# A Helical Minibinder Against a Bacterial Histidine Kinase

The starting design is an 81-residue minibinder that lays its second and third helices against a bacterial histidine kinase, of which the sequence here may be a single domain.

Target: MATILIVEDNEKNMKLVRDILQHDGHVTLEATTGGEGLRLVAAARPDLVLLDIQLPDMDGIAVLRGIRANPALDATPVLAVSASVMPDERLKVVDSGFDALITKPIQLRQFRETVRRFLHKGRDRTDGTDSQDPPPHTP

Starting design: DLDDKEIKKLAKKYPGKPSILDDLEDLFDNGLIIMDGKPLSLEDQNYLLQTFLDVGLDKISVKEFEKTMRRFVKEYKKRNQ

Folding the sequences together gives this model.
């Protein structure tokens, strides 16, 4: 029951992700370029962004920085999607401020669980608390 | 292996199924689709996942599902000769 922006230039990858998310009852917004993604995220303020790092017009990290520069989107989870995860590339993704990394080709169970977690919690961005348990007391 | 008998079995099970993704998680996580004694690559799993989604969501017919699955097997065997 959420609006999810998918930023992905590959038609087959877009269709697969769309069909999975719509099967789980979500509404999808779709962008095939980083520039289109930035425009849609600002206009629609989706509940979550799935962002391919390798886009035709710009680096996905630059898209993330555009999102993070907008205080209205501060609570919006942004999950990186990448075809290759060399150790140095993984560190760059983590250090850039993505909320999680999803590798392609996707692993179905991990993909669905990760999306569900960030849609349910969203709070990893808002209160900064990482919680296995409910925090005993947080102002 | 994914032979004609298995393809027809899958074609009976998955069309119009409301919880198809839960079943597909189990199918792929348990390695129940094996070709030549080996589990499928994630790329091949994602291709088949799309085909299962298409038939489960009534975007393709059962007949088209079977045809696509047979084509996958044929191309897989060519690739792995």
């Amino acid at each position: 029951m959420a609006t999810i922006l998918i930023v992905e230039d590959n038609e087959k990858n877009m269709k697969l992700v769309r069909d999975i998310l719509q099967h789980d009852g979500h509404v999808t917004l779709e962008a095939t370029t980083g520039g289109e993604g930035l425009r849609l995220v600002a206009a629609a303020r989706p509940d979550l962004v799935l962002l391919d790092i390798q886009l035709p017009d710009m680096d996905g990290i630059a898209v993330l920085r555009g999102i993070r520069a907008n205080p209205a989107l501060d609570a919006t989870p942004v999950l990186a999607v990448s075809a290759s995860v060399m150790p140095d590339e993984r560190l760059k993704v983590v250090d850039s401020g993505f909320d999680a990394l999803i590798t392609k080709p996707i692993q179905l169970r991990q993909f669905r669980e990760t999306v569900r977690r960030f849609l349910h919690k969203g709070r990893d961005r808002t209160d900064g608390t990482d919680s296995q348990d409910p925090p005993p007391h947080t102002p | 292996d994914l032979d004609d008998k298995e393809i027809k079995k899958l074609a009976k099970k998955y069309p119009g199924k409301p919880s198809i993704l839960d079943d597909l998680e189990d199918l792929f996580d348990n390695g129940l689709i094996i070709m030549d004694g080996k589990p499928l690559s994630l790329e091949d799993q994602n291709y088949l996942l799309q085909t299962f989604l298409d038939v489960g969501l009534d975007k393709i017919s059962v007949k088209e599902f079977e045809k696509t699955m047979r084509r996958f097997v044929k191309e897989y065997k060519k690739r792995n000769q």

Helix 2 rests L21 among target I20, H23, L108 and R112, while D22, E25 and D29 pair with target arginines R109 and R112. Helix 3 runs from target P105 across target L16 to target K15 and D19. Residues belong to the binder unless marked as the target's.

All structures and binding changes come from computer prediction of each variant's interface, and none is measured. Each mutant is compared with its parent, the best design so far, called the template.

## The paired helices and flanking loops

The first mutant combines L2I, L42A and Q50L. L2 lies outside the interface, L42 meets target P105, and Q50 hydrogen-bonds to target D19 and the backbone of target L16. The predicted effect on binding is a large impairment. A42 still reaches target P105, and L50 stays against target K15 and L16, but leucine cannot make glutamine's hydrogen bonds. Their loss is a plausible cause, though Q50L is not isolated.

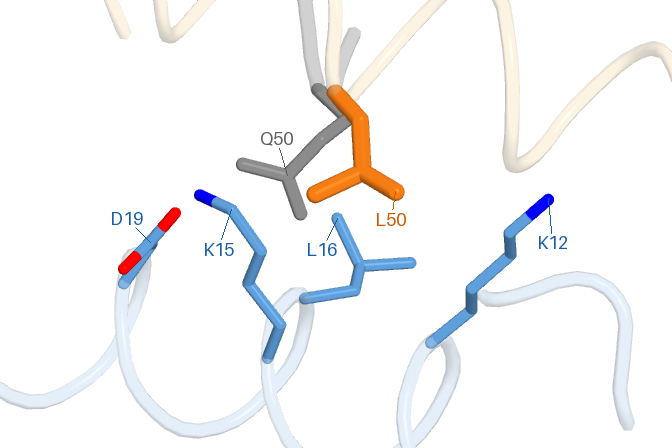
Q50L beside target K12, K15, L16 and D19, with the old side chain gray, the new one orange and target residues blue. In every panel, a dashed line is a polar contact in that particular model; the text counts only contacts that most of the models share.

P15A replaces a loop proline that has no lasting contact with the target. The binding outlook is likely neutral, and the template stays. A15 makes no contact either, and binder I20 trades packing against target H23 for a backbone hydrogen bond, apparently an even exchange.

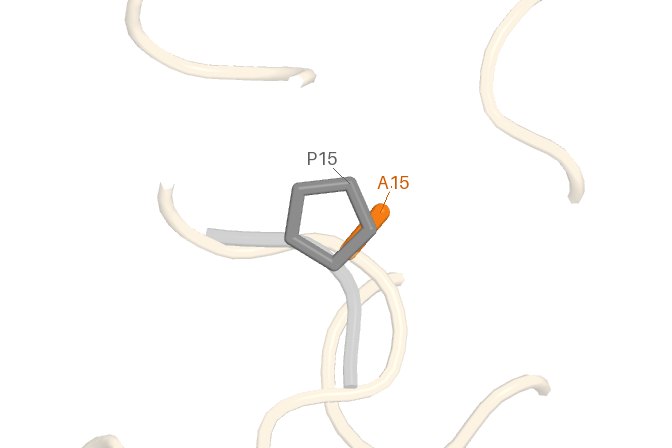
P15A, with no target residue near enough to draw.

N46S shortens a helix 3 residue that lies against target L16 and P105 and hydrogen-bonds to the backbone of target I106. The computed effect is unfavorable for binding. Serine only grazes target L16 and P105, and seems too short to reach that backbone. New contacts from D29 and L57 do not compensate.

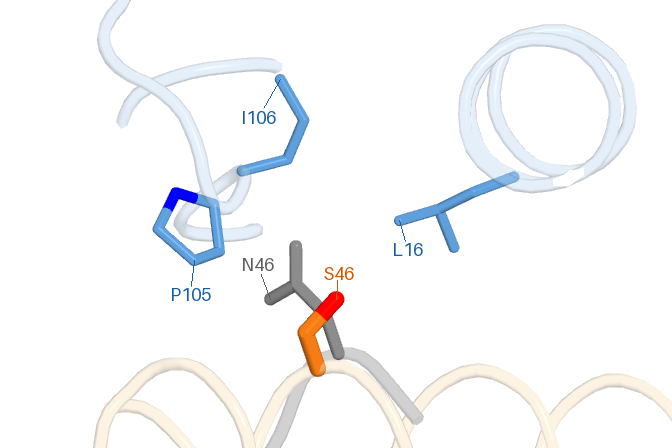
N46S beside target L16, P105 and I106.

I20W, L21F and L24M alter helix 2, where I20 meets target H23, L21 sits among target I20, H23, L108 and R112, and L24 skims target L108. The modelled grip loosens. W20 hardly reaches target H23, F21 loses target I20, and the hydrogen bonds from P18 and N46 disappear. The added bulk may shift the binder out of register.

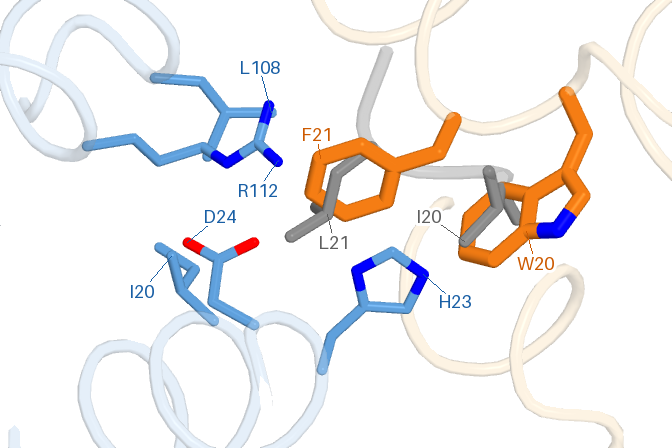
L21F and I20W near target I20, H23, D24, L108 and R112.

P15A returns alongside K59R and the helix 4 change V62E. Of the old residues, only loop residue K59 engages the target, pairing with target D19 close to target K15. The combination is a predicted gain for binding and becomes the template. R59 keeps the salt bridge, while A15 and E62 stay off the interface. Since P15A alone is neutral, the other changes probably matter, but the contacts do not show how.

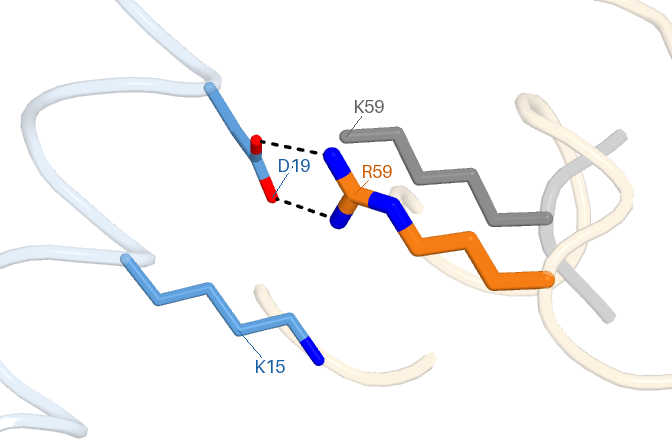
K59R beside target K15 and D19.

D22Y and Q50E replace the partner of target R112 and the glutamine bonded to target L16 and D19. A severe impairment of binding is predicted. Y22 loses the salt bridge, and E50 loses the hydrogen bonds. Either could be responsible: tyrosine lacks the charge, while glutamate lacks the amide donor and may repel target D19.

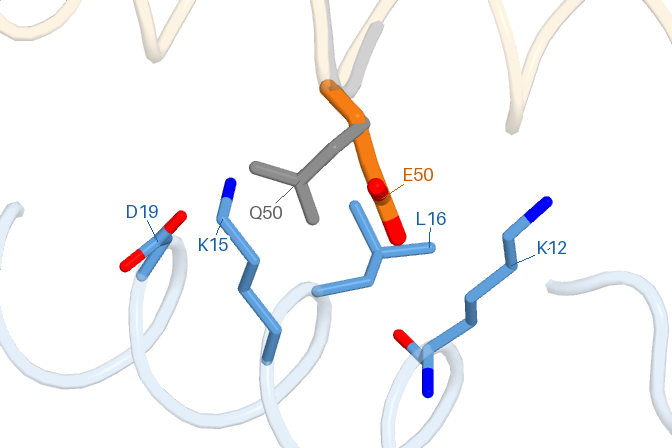
Q50E beside target K12, K15, L16 and D19.

L21V and E25Y change the leucine lying between target I20 and L108 and the glutamate now paired with target R109 and R112. The computed binding outlook is strongly negative. V21 retains only target H23, and Y25 takes over the leucine's former neighbors. With the surrounding salt bridges lost or rearranged, the tyrosine appears to fill the vacancy at the expense of charge pairing.

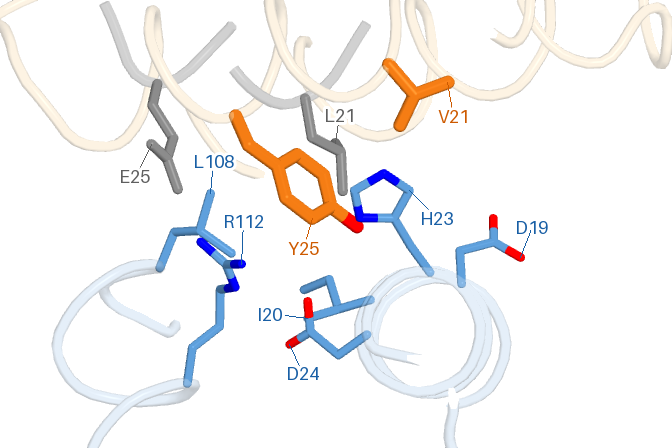
E25Y and L21V near target I20, H23, L108 and R112, with the old binder overlaid on the new pose.

D58K reverses the charge of a loop residue that has no settled partner on the target. The predicted effect is favorable for binding, and the change joins the template. K58 also lacks a partner in this model. Longer-range attraction to target acids such as D19 and D24 is one possible explanation.

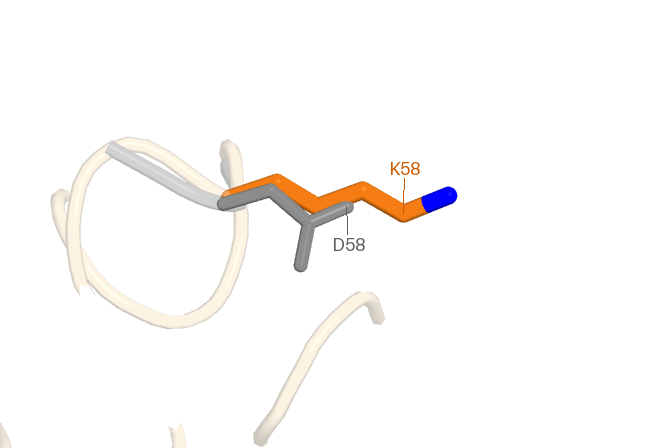
D58K, with no target residue within drawing range.

N46F and R59M replace the asparagine bonded to target I106 and the arginine paired with target D19. The expected grip loosens sharply. The binder cannot be placed reliably, so its new contacts are unknown. A bulky ring without an amide probably suits position 46 poorly, although R59M may contribute.

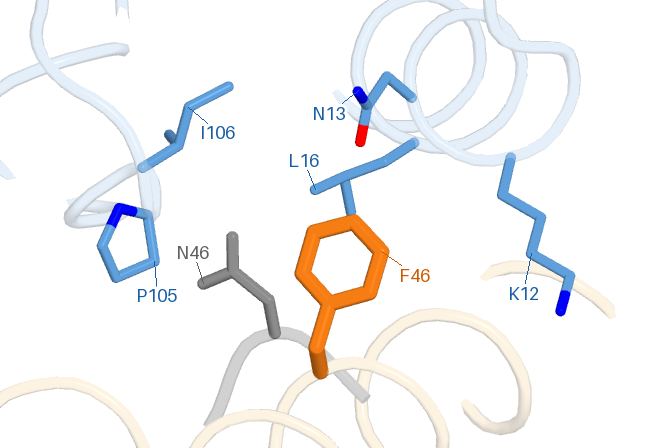
N46F near target K12, N13, L16, P105 and I106.

K17N changes a loop lysine that holds no target residue. It is a predicted loss for binding. N17 holds none either, so direct contacts leave the result unexplained.

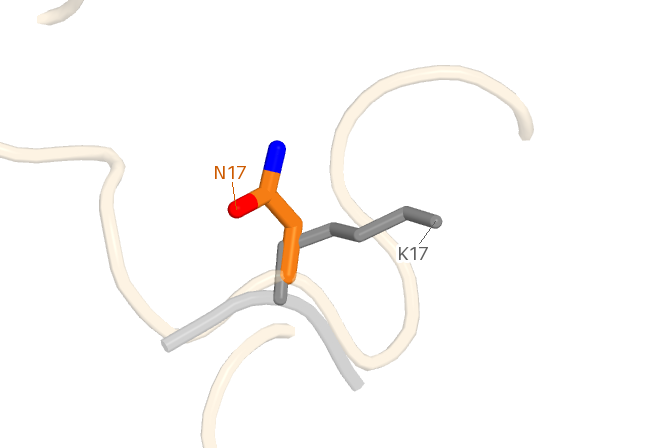
K17N, with no target residue close enough to show.

## The nonpolar center and its charged rim

E25V, Q50H and L53M span both helices. E25 pairs with target R109 and R112, Q50 bonds to target L16 and D19, and L53 skims target L16, D19 and I20. The prediction is a large impairment. M53 settles against target D19, but V25 forms no salt bridges, and H50 lies against target K12 and L16 without hydrogen bonds. The polar losses probably outweigh the added packing.

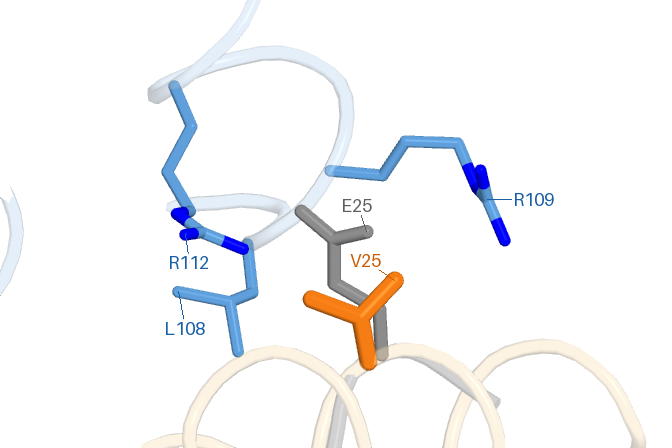
E25V beside target L108, R109 and R112.

S19I, D29K and D54E alter a loop serine grazing target H23 and the aspartates paired with target R109 and K15, respectively. The modelled binding outlook is strongly negative. K29 puts a positive charge beside target R109, E54 loses its salt bridge, and backbone hydrogen bonds to target H23 vanish. Repulsion and altered reach are both plausible causes.

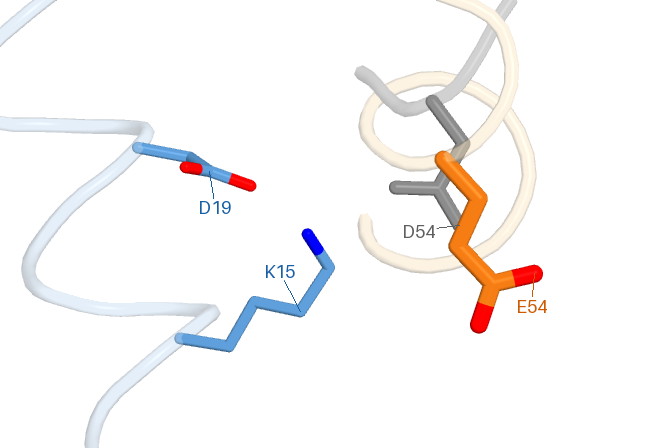
D54E beside target K15 and D19.

L49F and D54E enlarge a leucine touching target L16 and L108 and the aspartate paired with target K15. The computed effect is highly unfavorable for binding. No dependable arrangement of the complex emerges. The ring may crowd the center, but D54E now appears in two poor mutants, so neither change can take the blame alone.

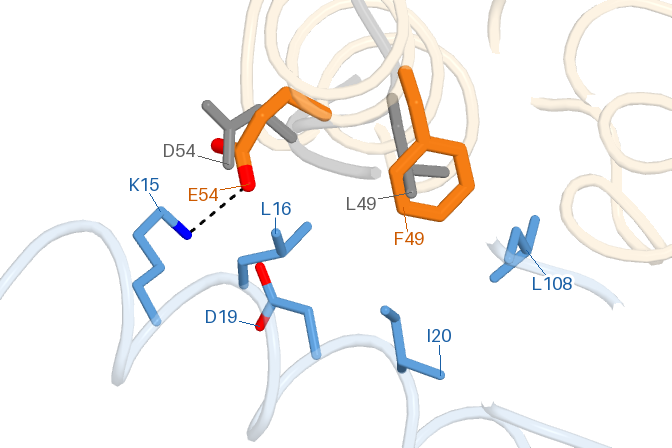
L49F and D54E near target K15, L16, D19, I20 and L108.

L24F enlarges a helix 2 residue that just reaches target L108. The predicted grip loosens. F24 sits more fully against target L108 and L49 gains target I20, but binder I20 loses its backbone bond to target H23. The ring may nudge the helix aside, so more contact need not mean a better fit.

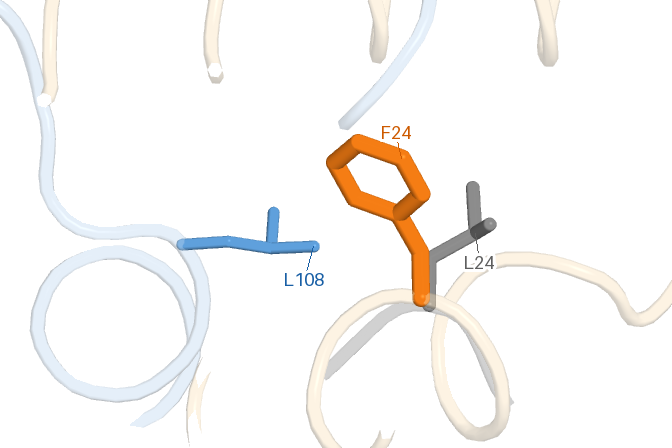
L24F beside target L108.

## The end of helix 3 and the following loop

L53M and R59L change the leucine skimming target L16, D19 and I20 and the arginine paired with target D19. Together they are a large predicted loss for binding. M53 presses against target D19, I20 and H23, while L59 only brushes target K15. Methionine may crowd this spot, or a nonpolar residue may suit the loop poorly.

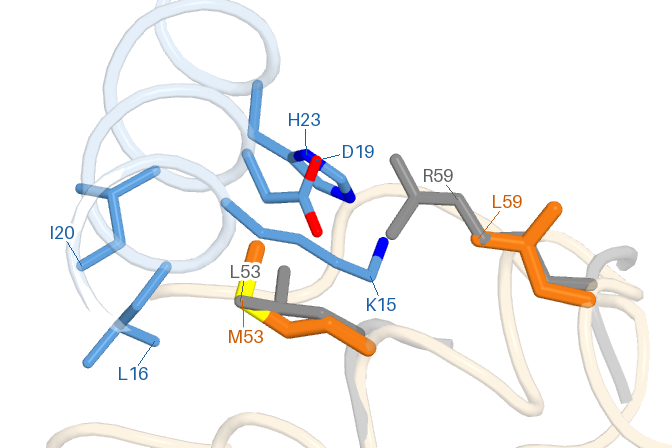
L53M and R59L near target K15, L16, D19, I20 and H23.

L53I and R59K revisit the same lightly touching leucine and salt-bridged arginine. The models indicate a probable impairment. I53 rests against target D19, and K59 keeps the salt bridge but lacks arginine's packing against target K15. That difference could matter, as could isoleucine's branching close to the helix backbone.

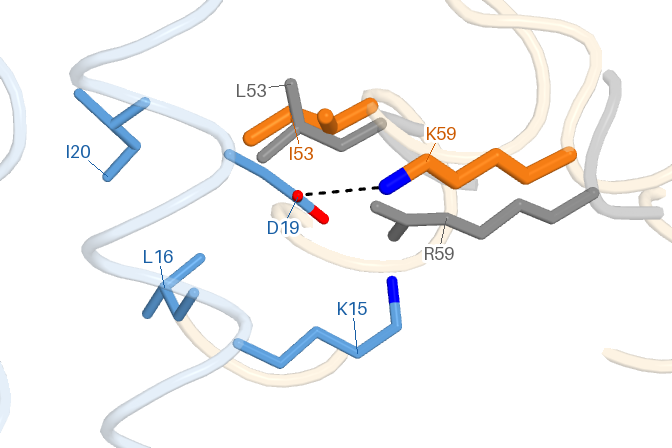
R59K and L53I near target K15, L16, D19 and I20.

L57K and R59N replace a loop leucine grazing target D19 and the arginine paired with it. The predicted binding outlook is strongly positive, and both changes enter the template. K57 only brushes target H23, and N59 has no stable partner. Elsewhere, S19 hydrogen-bonds to target H23 in place of the backbone bonds from P18 and I20, F28 meets target L108, and L42 reaches target I106. The pair seems to let the binder reseat itself, making the salt bridge at position 59 dispensable.

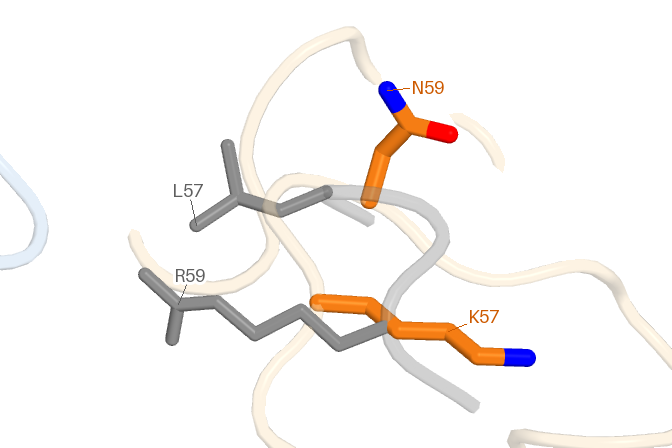
R59N and L57K, with the old binder overlaid on the new pose and no target residue near enough to draw.

## The whole interface

The best design carries P15A, L57K, D58K, K59N and V62E relative to the start. It is predicted to bind far better, with a confidently modelled interface in which K58 now lies against target H23 and hydrogen-bonds to it.

Final design: DLDDKEIKKLAKKYAGKPSILDDLEDLFDNGLIIMDGKPLSLEDQNYLLQTFLDVGKKNISEKEFEKTMRRFVKEYKKRNQ

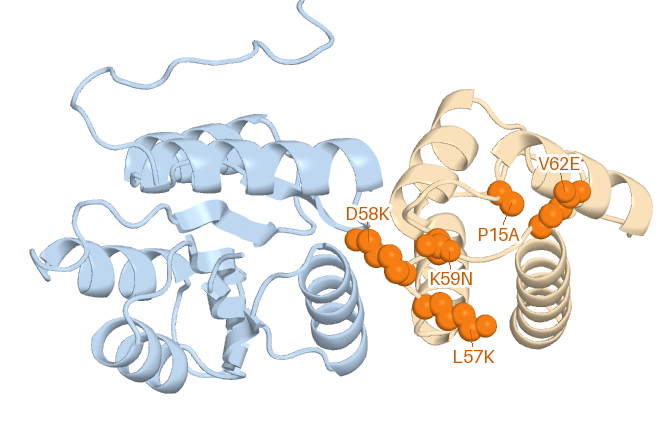
The final complex, with the target pale blue, the binder pale orange and side chains that differ from the start as orange spheres.

The predictions favor a nonpolar center of moderate size: leucines at 21, 49 and 53 covering target L16, I20 and L108, supported by F28 and L42. Amides belong at 46 and 50, bonding to the target backbone and target D19. Acids at 22, 25, 26 and 29 complement target R109 and R112, and aspartate at 54 pairs with target K15. After helix 3, the favored loop is polar and positive, with K57, K58 and N59.

The predictions disfavor added aromatic bulk in the center, loss of either amide, removal or reversal of the helix 2 charges, and asparagine in place of K17. Nonpolar residues at 59 also appear only in poor mutants. Single changes support the preferences at 17, 24, 46 and 58, while the rest are inferred from combined changes and modelled contacts.